Nanobody swaps at a flavodoxin domain surface

A methionine on a surface loop is the landmark of this site on a flavodoxin domain-containing protein from Actinomycetota. Near it lie a largely hydrophobic helix face and a more polar patch with several charged residues.

The target sequence is: MSKFMVVYGTKSGCTRGVAQRIGECLARKGADVDVVSAQEADGLAAYDAVIVGSGIRMSQWHEPARAWVAQNAEQLQQIPVAFYTVNLTMAKEPERAPEVRAWTDPVIESSGVSPLDIGLFAGWNEPKEFSFIERTVLKALKAPQGDFRDWDAIDAWAETVSEKMGV

The starting binder, a nanobody of 120 residues, is: QVQLQESGGGLVQPGGSLRLSCAASGSIFSIAVMGWYRQDPGKGRELVALIFDDGSTLYAGSVKGRFTISRDNAKNTVYLEMSSLKPEDTAVYYCNALPKTRTSFDYAFWGQGTQVTVSS

Numbering runs sequentially along each chain and follows no antibody scheme. Every structure and binding outcome here comes from computation, and none is measured.

At the start, the binder's third complementarity-determining region (CDR3) lies against that methionine, target Met58, and forms backbone hydrogen bonds with its loop. CDR2 rests on the target helix around Thr136 and Ala140, and framework residues add contacts nearby. Each trial makes one or more swaps in the best binder so far, called the working design.

Trial 1. The variant is p.Thr103Val/p.Tyr107Ser, and the predicted verdict is destabilizing for binding. Binder Tyr107 in CDR3 hydrogen-bonds to target Arg96 and Glu99 and lies against target Trp103, whereas binder Thr103 only grazes the surface. The variant cannot be placed reliably on the target. Losing the aromatic ring is the likelier cause, though the swaps are not tested separately. Neither is kept.

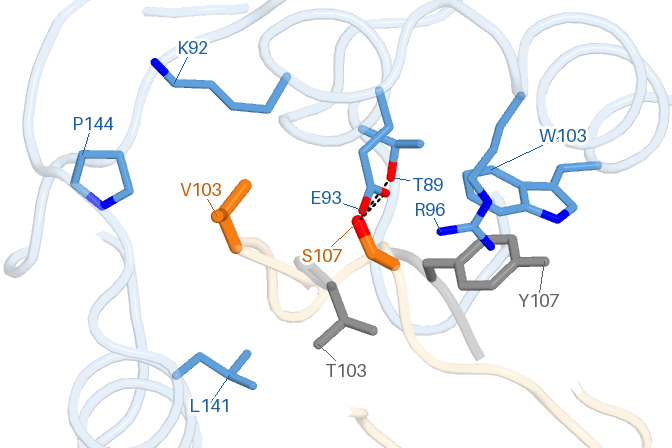
The p.Thr103Val/p.Tyr107Ser swaps, with old side chains in gray, new ones in orange and target residues, including Glu93, Arg96 and Trp103, in blue. Throughout, dashed lines are the polar contacts of just the one model drawn; the text follows the consensus of the predictions, so the two can differ.

Trial 2. Against the working design, p.Pro99Met roughly ties on predicted affinity. Proline and methionine alike only brush target Leu141 from this CDR3 position, so the longer side chain appears to find nothing to fill. Elsewhere, binder Phe52 loses its contact with target Thr136 at no evident cost. Proline stays.

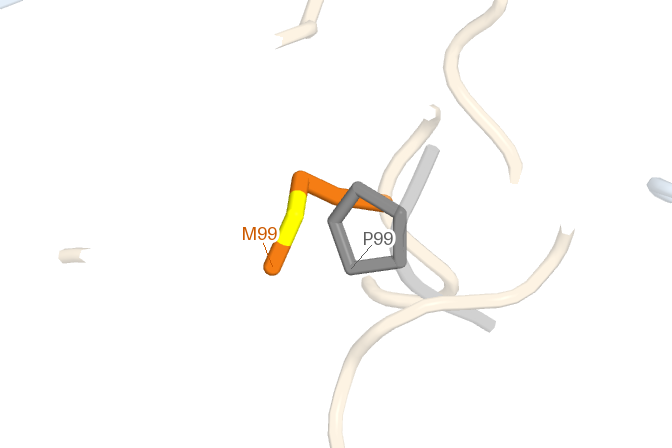
The p.Pro99Met swap, with no target residue near enough to be drawn.

Trial 3. Once p.Phe52Leu/p.Asn96Asp/p.Arg102Ile is made, the modelled interaction is preserved at about the same strength. In CDR2, Leu52 keeps the contact with target Ala140 but gives up target Thr136 and Val137. In CDR3, Asp96 settles against target Met58, and Ile102 removes a positive charge from beside target Lys92. Binder Arg45 also gains a backbone hydrogen bond to target Gln60. These gains and losses may cancel, or each may matter little. The working design is unchanged.

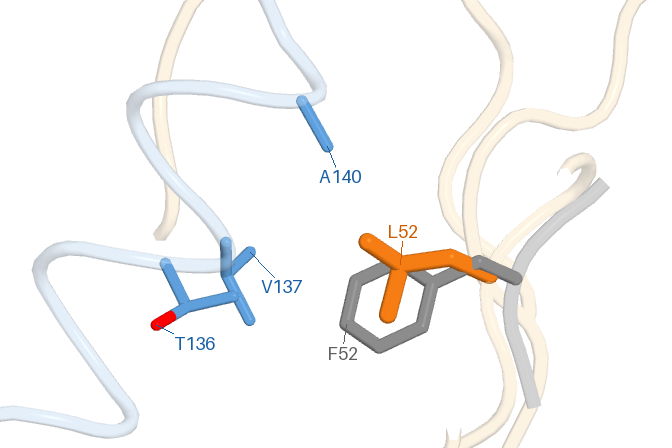
The p.Phe52Leu swap beside target Thr136, Val137 and Ala140.

Trial 4. The binder bearing p.Phe52Lys is predicted to engage the target less tightly than the working design does. The phenylalanine covers target Thr136, Val137 and Ala140, and with lysine no dependable binding arrangement emerges. Those residues offer no opposite charge, so lysine would probably shed water without compensation. The swap is dropped.

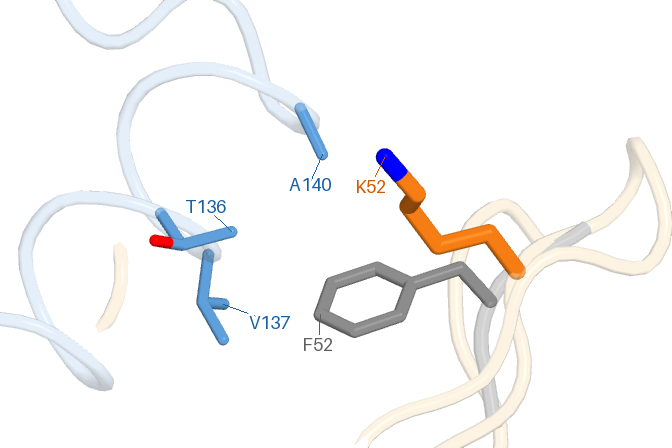
The p.Phe52Lys swap beside target Thr136, Val137 and Ala140.

Trial 5. In computed binding, p.Thr101Glu outperforms the working design. The contacts at this CDR3 position do not explain why, since both side chains merely skim target Glu93. The neighbouring binder Arg102 does gain a contact with target Arg96, so the effect may be indirect, through the way the loop sits. Glu101 is carried forward.

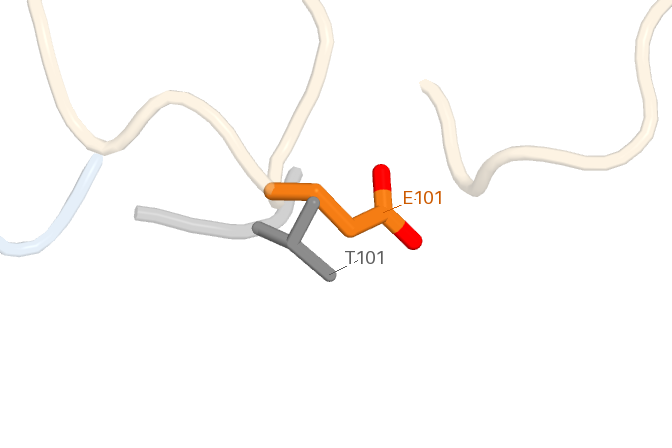
The p.Thr101Glu swap, with no target residue within drawing distance.

Trial 6. With p.Glu101Asp/p.Ser104Arg/p.Tyr107Lys, the binder is expected to bind far less tightly. In the working design, binder Ser104 now hydrogen-bonds to target Thr89, binder Tyr107 rests on target Trp103, and binder Glu101 hardly reaches the target. The variant has no trustworthy placement. It plausibly suffers from putting long, positive side chains near target Lys92 and Arg96 while removing both the serine hydroxyl and the tyrosine ring. All three swaps are discarded.

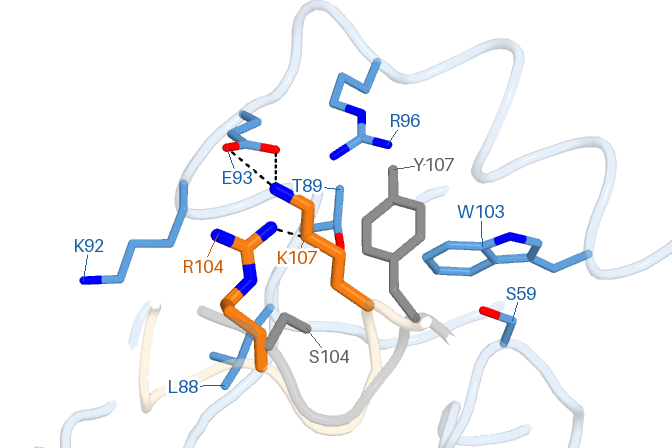
The p.Ser104Arg/p.Tyr107Lys swaps among target residues including Thr89, Lys92, Arg96 and Trp103.

Trial 7. For p.Ala32Leu/p.Ser104Ala/p.Asp106Gly, the predicted verdict is strongly destabilizing for binding. Binder Asp106 pairs its backbone with that of target Met58 and Ser59, and also hydrogen-bonds to the backbone of target Leu88 and Thr89 and to the Thr89 side chain. Glycine removes the carboxylate and loosens the loop, while binder Ala104 cannot make the serine's bond to target Thr89. Losing this network is a likely cause, but no reliable complex is obtained, and the bulkier Leu32 in CDR1 may contribute. Nothing is kept.

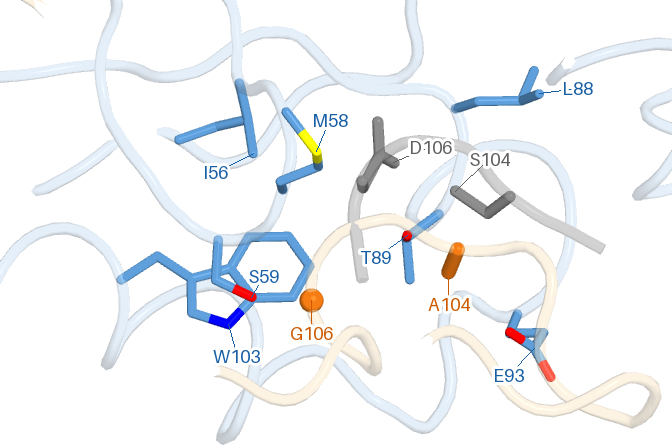
The p.Ser104Ala/p.Asp106Gly swaps laid onto the earlier design's pose, near target Met58, Ser59, Leu88 and Thr89.

Trial 8. Against the working design, p.Leu98Arg loses on predicted affinity. Binder Leu98 in CDR3 sits against target Met58 and Leu141. Arginine keeps those contacts and even reaches target Val137, but the backbone hydrogen bond between binder Phe105 and target Met58 disappears. An added contact need not help: here it probably forces a charge among hydrophobic residues and disturbs the loop pairing. Leucine stays.

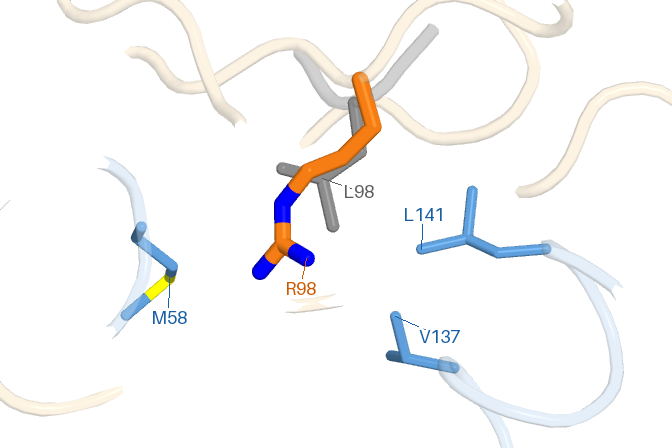
The p.Leu98Arg swap with target Met58, Val137 and Leu141.

Trial 9. Once p.Leu58Ile is made, the computed interaction is essentially preserved. From this CDR2 position, both isomers lean on target Ile133 and Thr136, which suggests that this part of the helix is indifferent to where the side chain branches. The working design keeps leucine.

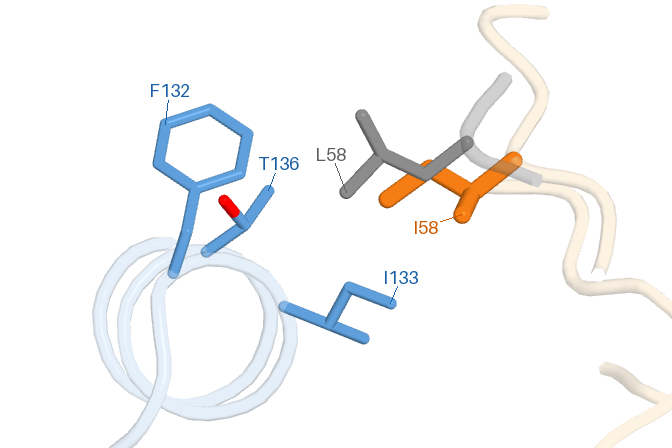
The p.Leu58Ile swap with target Phe132, Ile133 and Thr136.

Trial 10. The binder bearing p.Val33Thr/p.Phe105Val is predicted to engage the target much less tightly. Binder Phe105 in CDR3 nestles among target Arg57, Met58, Glu134, Val137 and Leu138, while Val33 in CDR1 only brushes target Ala140. The variant finds no convincing position on the target. Valine, short and branched next to the backbone, probably cannot fill this pocket, although the polar Thr33 may share the blame. Both swaps are dropped.

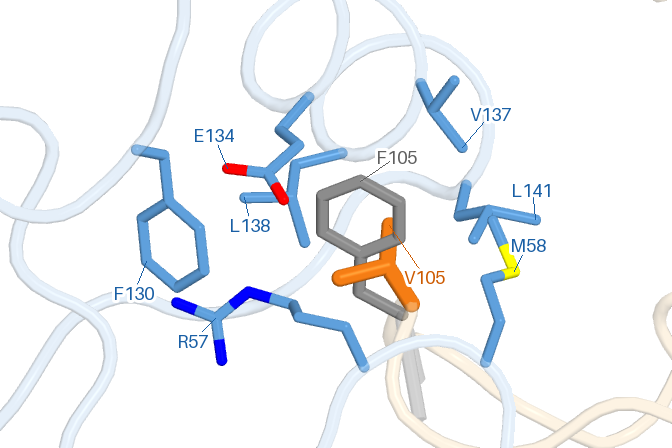
The p.Phe105Val swap among target residues including Arg57, Met58, Val137 and Leu138.

Trial 11. In modelled binding, p.Thr103Trp/p.Phe105Tyr/p.Asp106Leu underperforms the working design by a wide margin. With no dependable structure for the variant, only the old contacts offer clues. Leucine cannot reproduce the aspartate's hydrogen bonds to target Leu88 and Thr89, tyrosine brings a hydroxyl to a largely hydrophobic pocket, and tryptophan adds bulk near target Leu141 and Ala143. Any of these could be responsible, and none is kept.

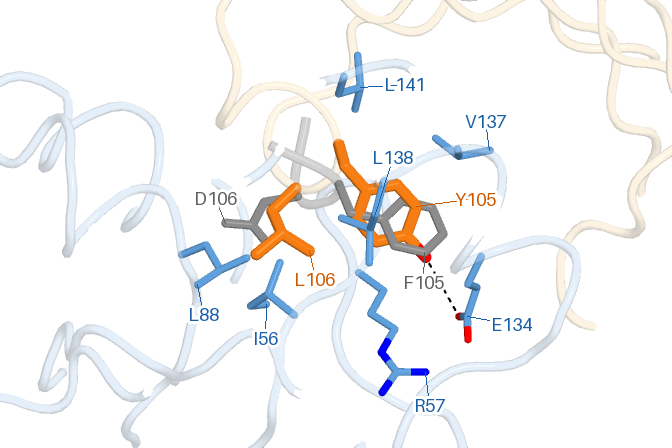
The p.Phe105Tyr/p.Asp106Leu swaps near target Ile56, Arg57, Leu88, Val137 and Leu138.

Trial 12. With p.Ala32Val/p.Thr103Pro/p.Phe105Leu, the binder is expected to bind more tightly. Glancing contacts become firm ones, as binder Val32 meets target Ala140 and Leu141 and binder Pro103 meets target Leu141 and Ala143. Binder Leu105 stays in the pocket, trading packing against target Met58 for target Phe130 while keeping its backbone bond to the methionine. Binder Tyr37 loses contact with target Met58, and binder Ala108 loses its backbone bond to target Ser59. Better hydrophobic coverage of the helix end, perhaps with a loop stiffened by proline, seems to outweigh those losses. The swaps share the credit and are all carried forward.

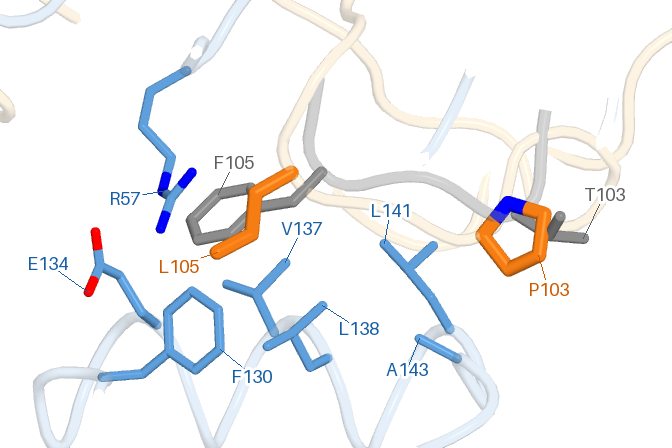
The p.Thr103Pro/p.Phe105Leu swaps near target Phe130, Val137, Leu138, Leu141 and Ala143.

Trial 13. For p.Leu58Val, the predicted verdict is about neutral for binding. The shorter side chain still touches target Ile133 but no longer reaches target Thr136, so that contact appears to contribute little. Leucine again stays.

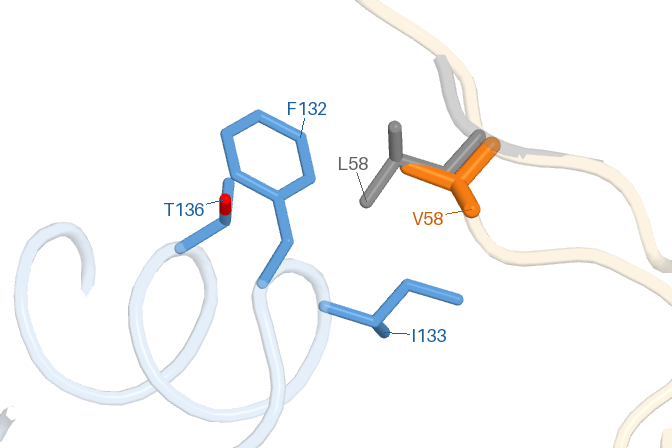
The p.Leu58Val swap with target Phe132, Ile133 and Thr136.

Trial 14. Against the working design, p.Val32Ala/p.Tyr107His/p.Ala108Val loses heavily on predicted affinity. Binder Ala32 falls short of firm contact with target Ala140 and Leu141. Binder Val108 touches target Met58 as alanine does, but binder Leu98 loses its hold on that methionine, possibly through crowding. Binder His107 stays on target Trp103 and adds hydrogen bonds to target Arg96 and Glu99. These polar gains apparently cannot repay the lost packing, though no one swap can be blamed. The set is discarded.

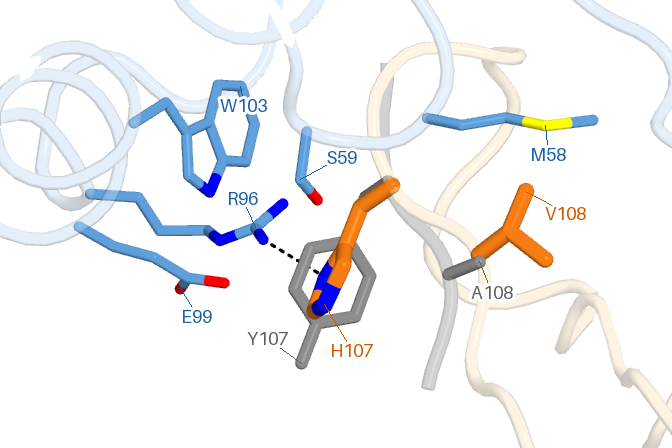
The p.Tyr107His/p.Ala108Val swaps with target Met58, Ser59, Arg96, Glu99 and Trp103.

Trial 15. Once p.Phe52Leu/p.Ser56Thr is made, the modelled interaction is strengthened. The CDR2 contacts do not account for this: binder Leu52 retains only target Ala140, and binder position 56 has no stable contact before or after. A new salt bridge from binder Arg102 to target Glu93 hints at an indirect effect. The same leucine is part of a tie in trial 3, so its context may matter. Both swaps are carried forward.

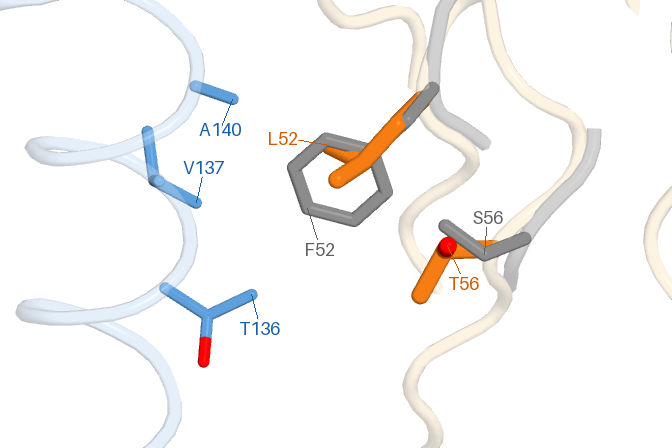
The p.Phe52Leu/p.Ser56Thr swaps with target Thr136, Val137 and Ala140.

Trial 16. The binder bearing p.Leu52Ile/p.Leu98Ile is predicted to engage the target more tightly than the working design does. The partners are unchanged, with binder Ile52 on target Ala140 and binder Ile98 on target Met58 and Leu141, while binder Asp106 loses its packing against target Leu88. The contacts leave the gain unexplained, though isoleucine's branching may refine the fit or steady the backbone. Both swaps are kept.

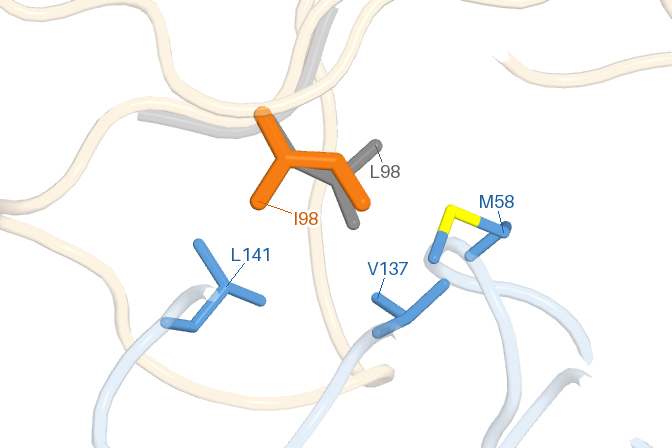
The p.Leu98Ile swap with target Met58, Val137 and Leu141.

The best design overall comes from trial 16 and is predicted to bind far better than the starting nanobody, with a confidently modelled interface. It carries p.Ala32Val/p.Phe52Ile/p.Ser56Thr/p.Leu98Ile/p.Thr101Glu/p.Thr103Pro/p.Phe105Leu.

Its sequence is: QVQLQESGGGLVQPGGSLRLSCAASGSIFSIVVMGWYRQDPGKGRELVALIIDDGTTLYAGSVKGRFTISRDNAKNTVYLEMSSLKPEDTAVYYCNAIPKERPSLDYAFWGQGTQVTVSS

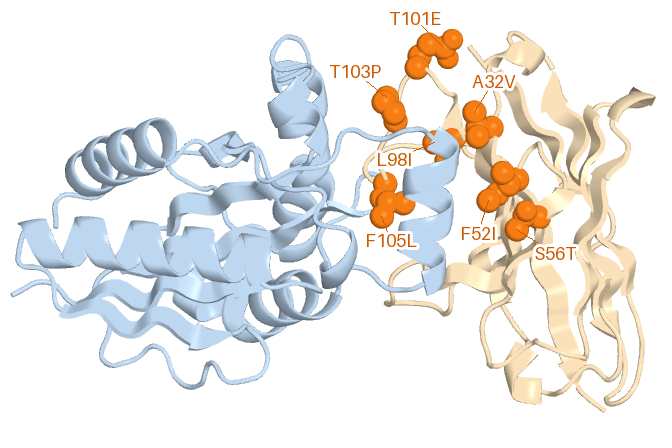
The whole final complex, with the target in pale blue, the binder in pale orange and side chains that differ from the start as orange spheres.

For this target, the predictions favor a CDR3 whose positions 105 and 106 pair their backbone with the loop at target Met58 and Ser59. Binder position 105 suits leucine or phenylalanine, hydrophobic and long enough to reach target Val137 and Leu138. Around it, the favored designs keep binder Asp106 for hydrogen bonds to target Leu88 and Thr89, a small serine at binder position 104, and binder Tyr107 against target Trp103. These preferences are inferred from combined swaps.

Along the target helix, the predictions favor moderately sized hydrophobic side chains: binder Val32, Ile52, Ile98 and Pro103 together cover target Ala140, Leu141 and the adjoining Ala143. Binder position 58 accepts leucine, isoleucine or valine, and binder Glu101 helps without a clear contact. They disfavor positive charge at binder positions 52 and 98, and sets of swaps that put valine or tyrosine at binder position 105 or replace binder Ser104, Asp106 or Tyr107.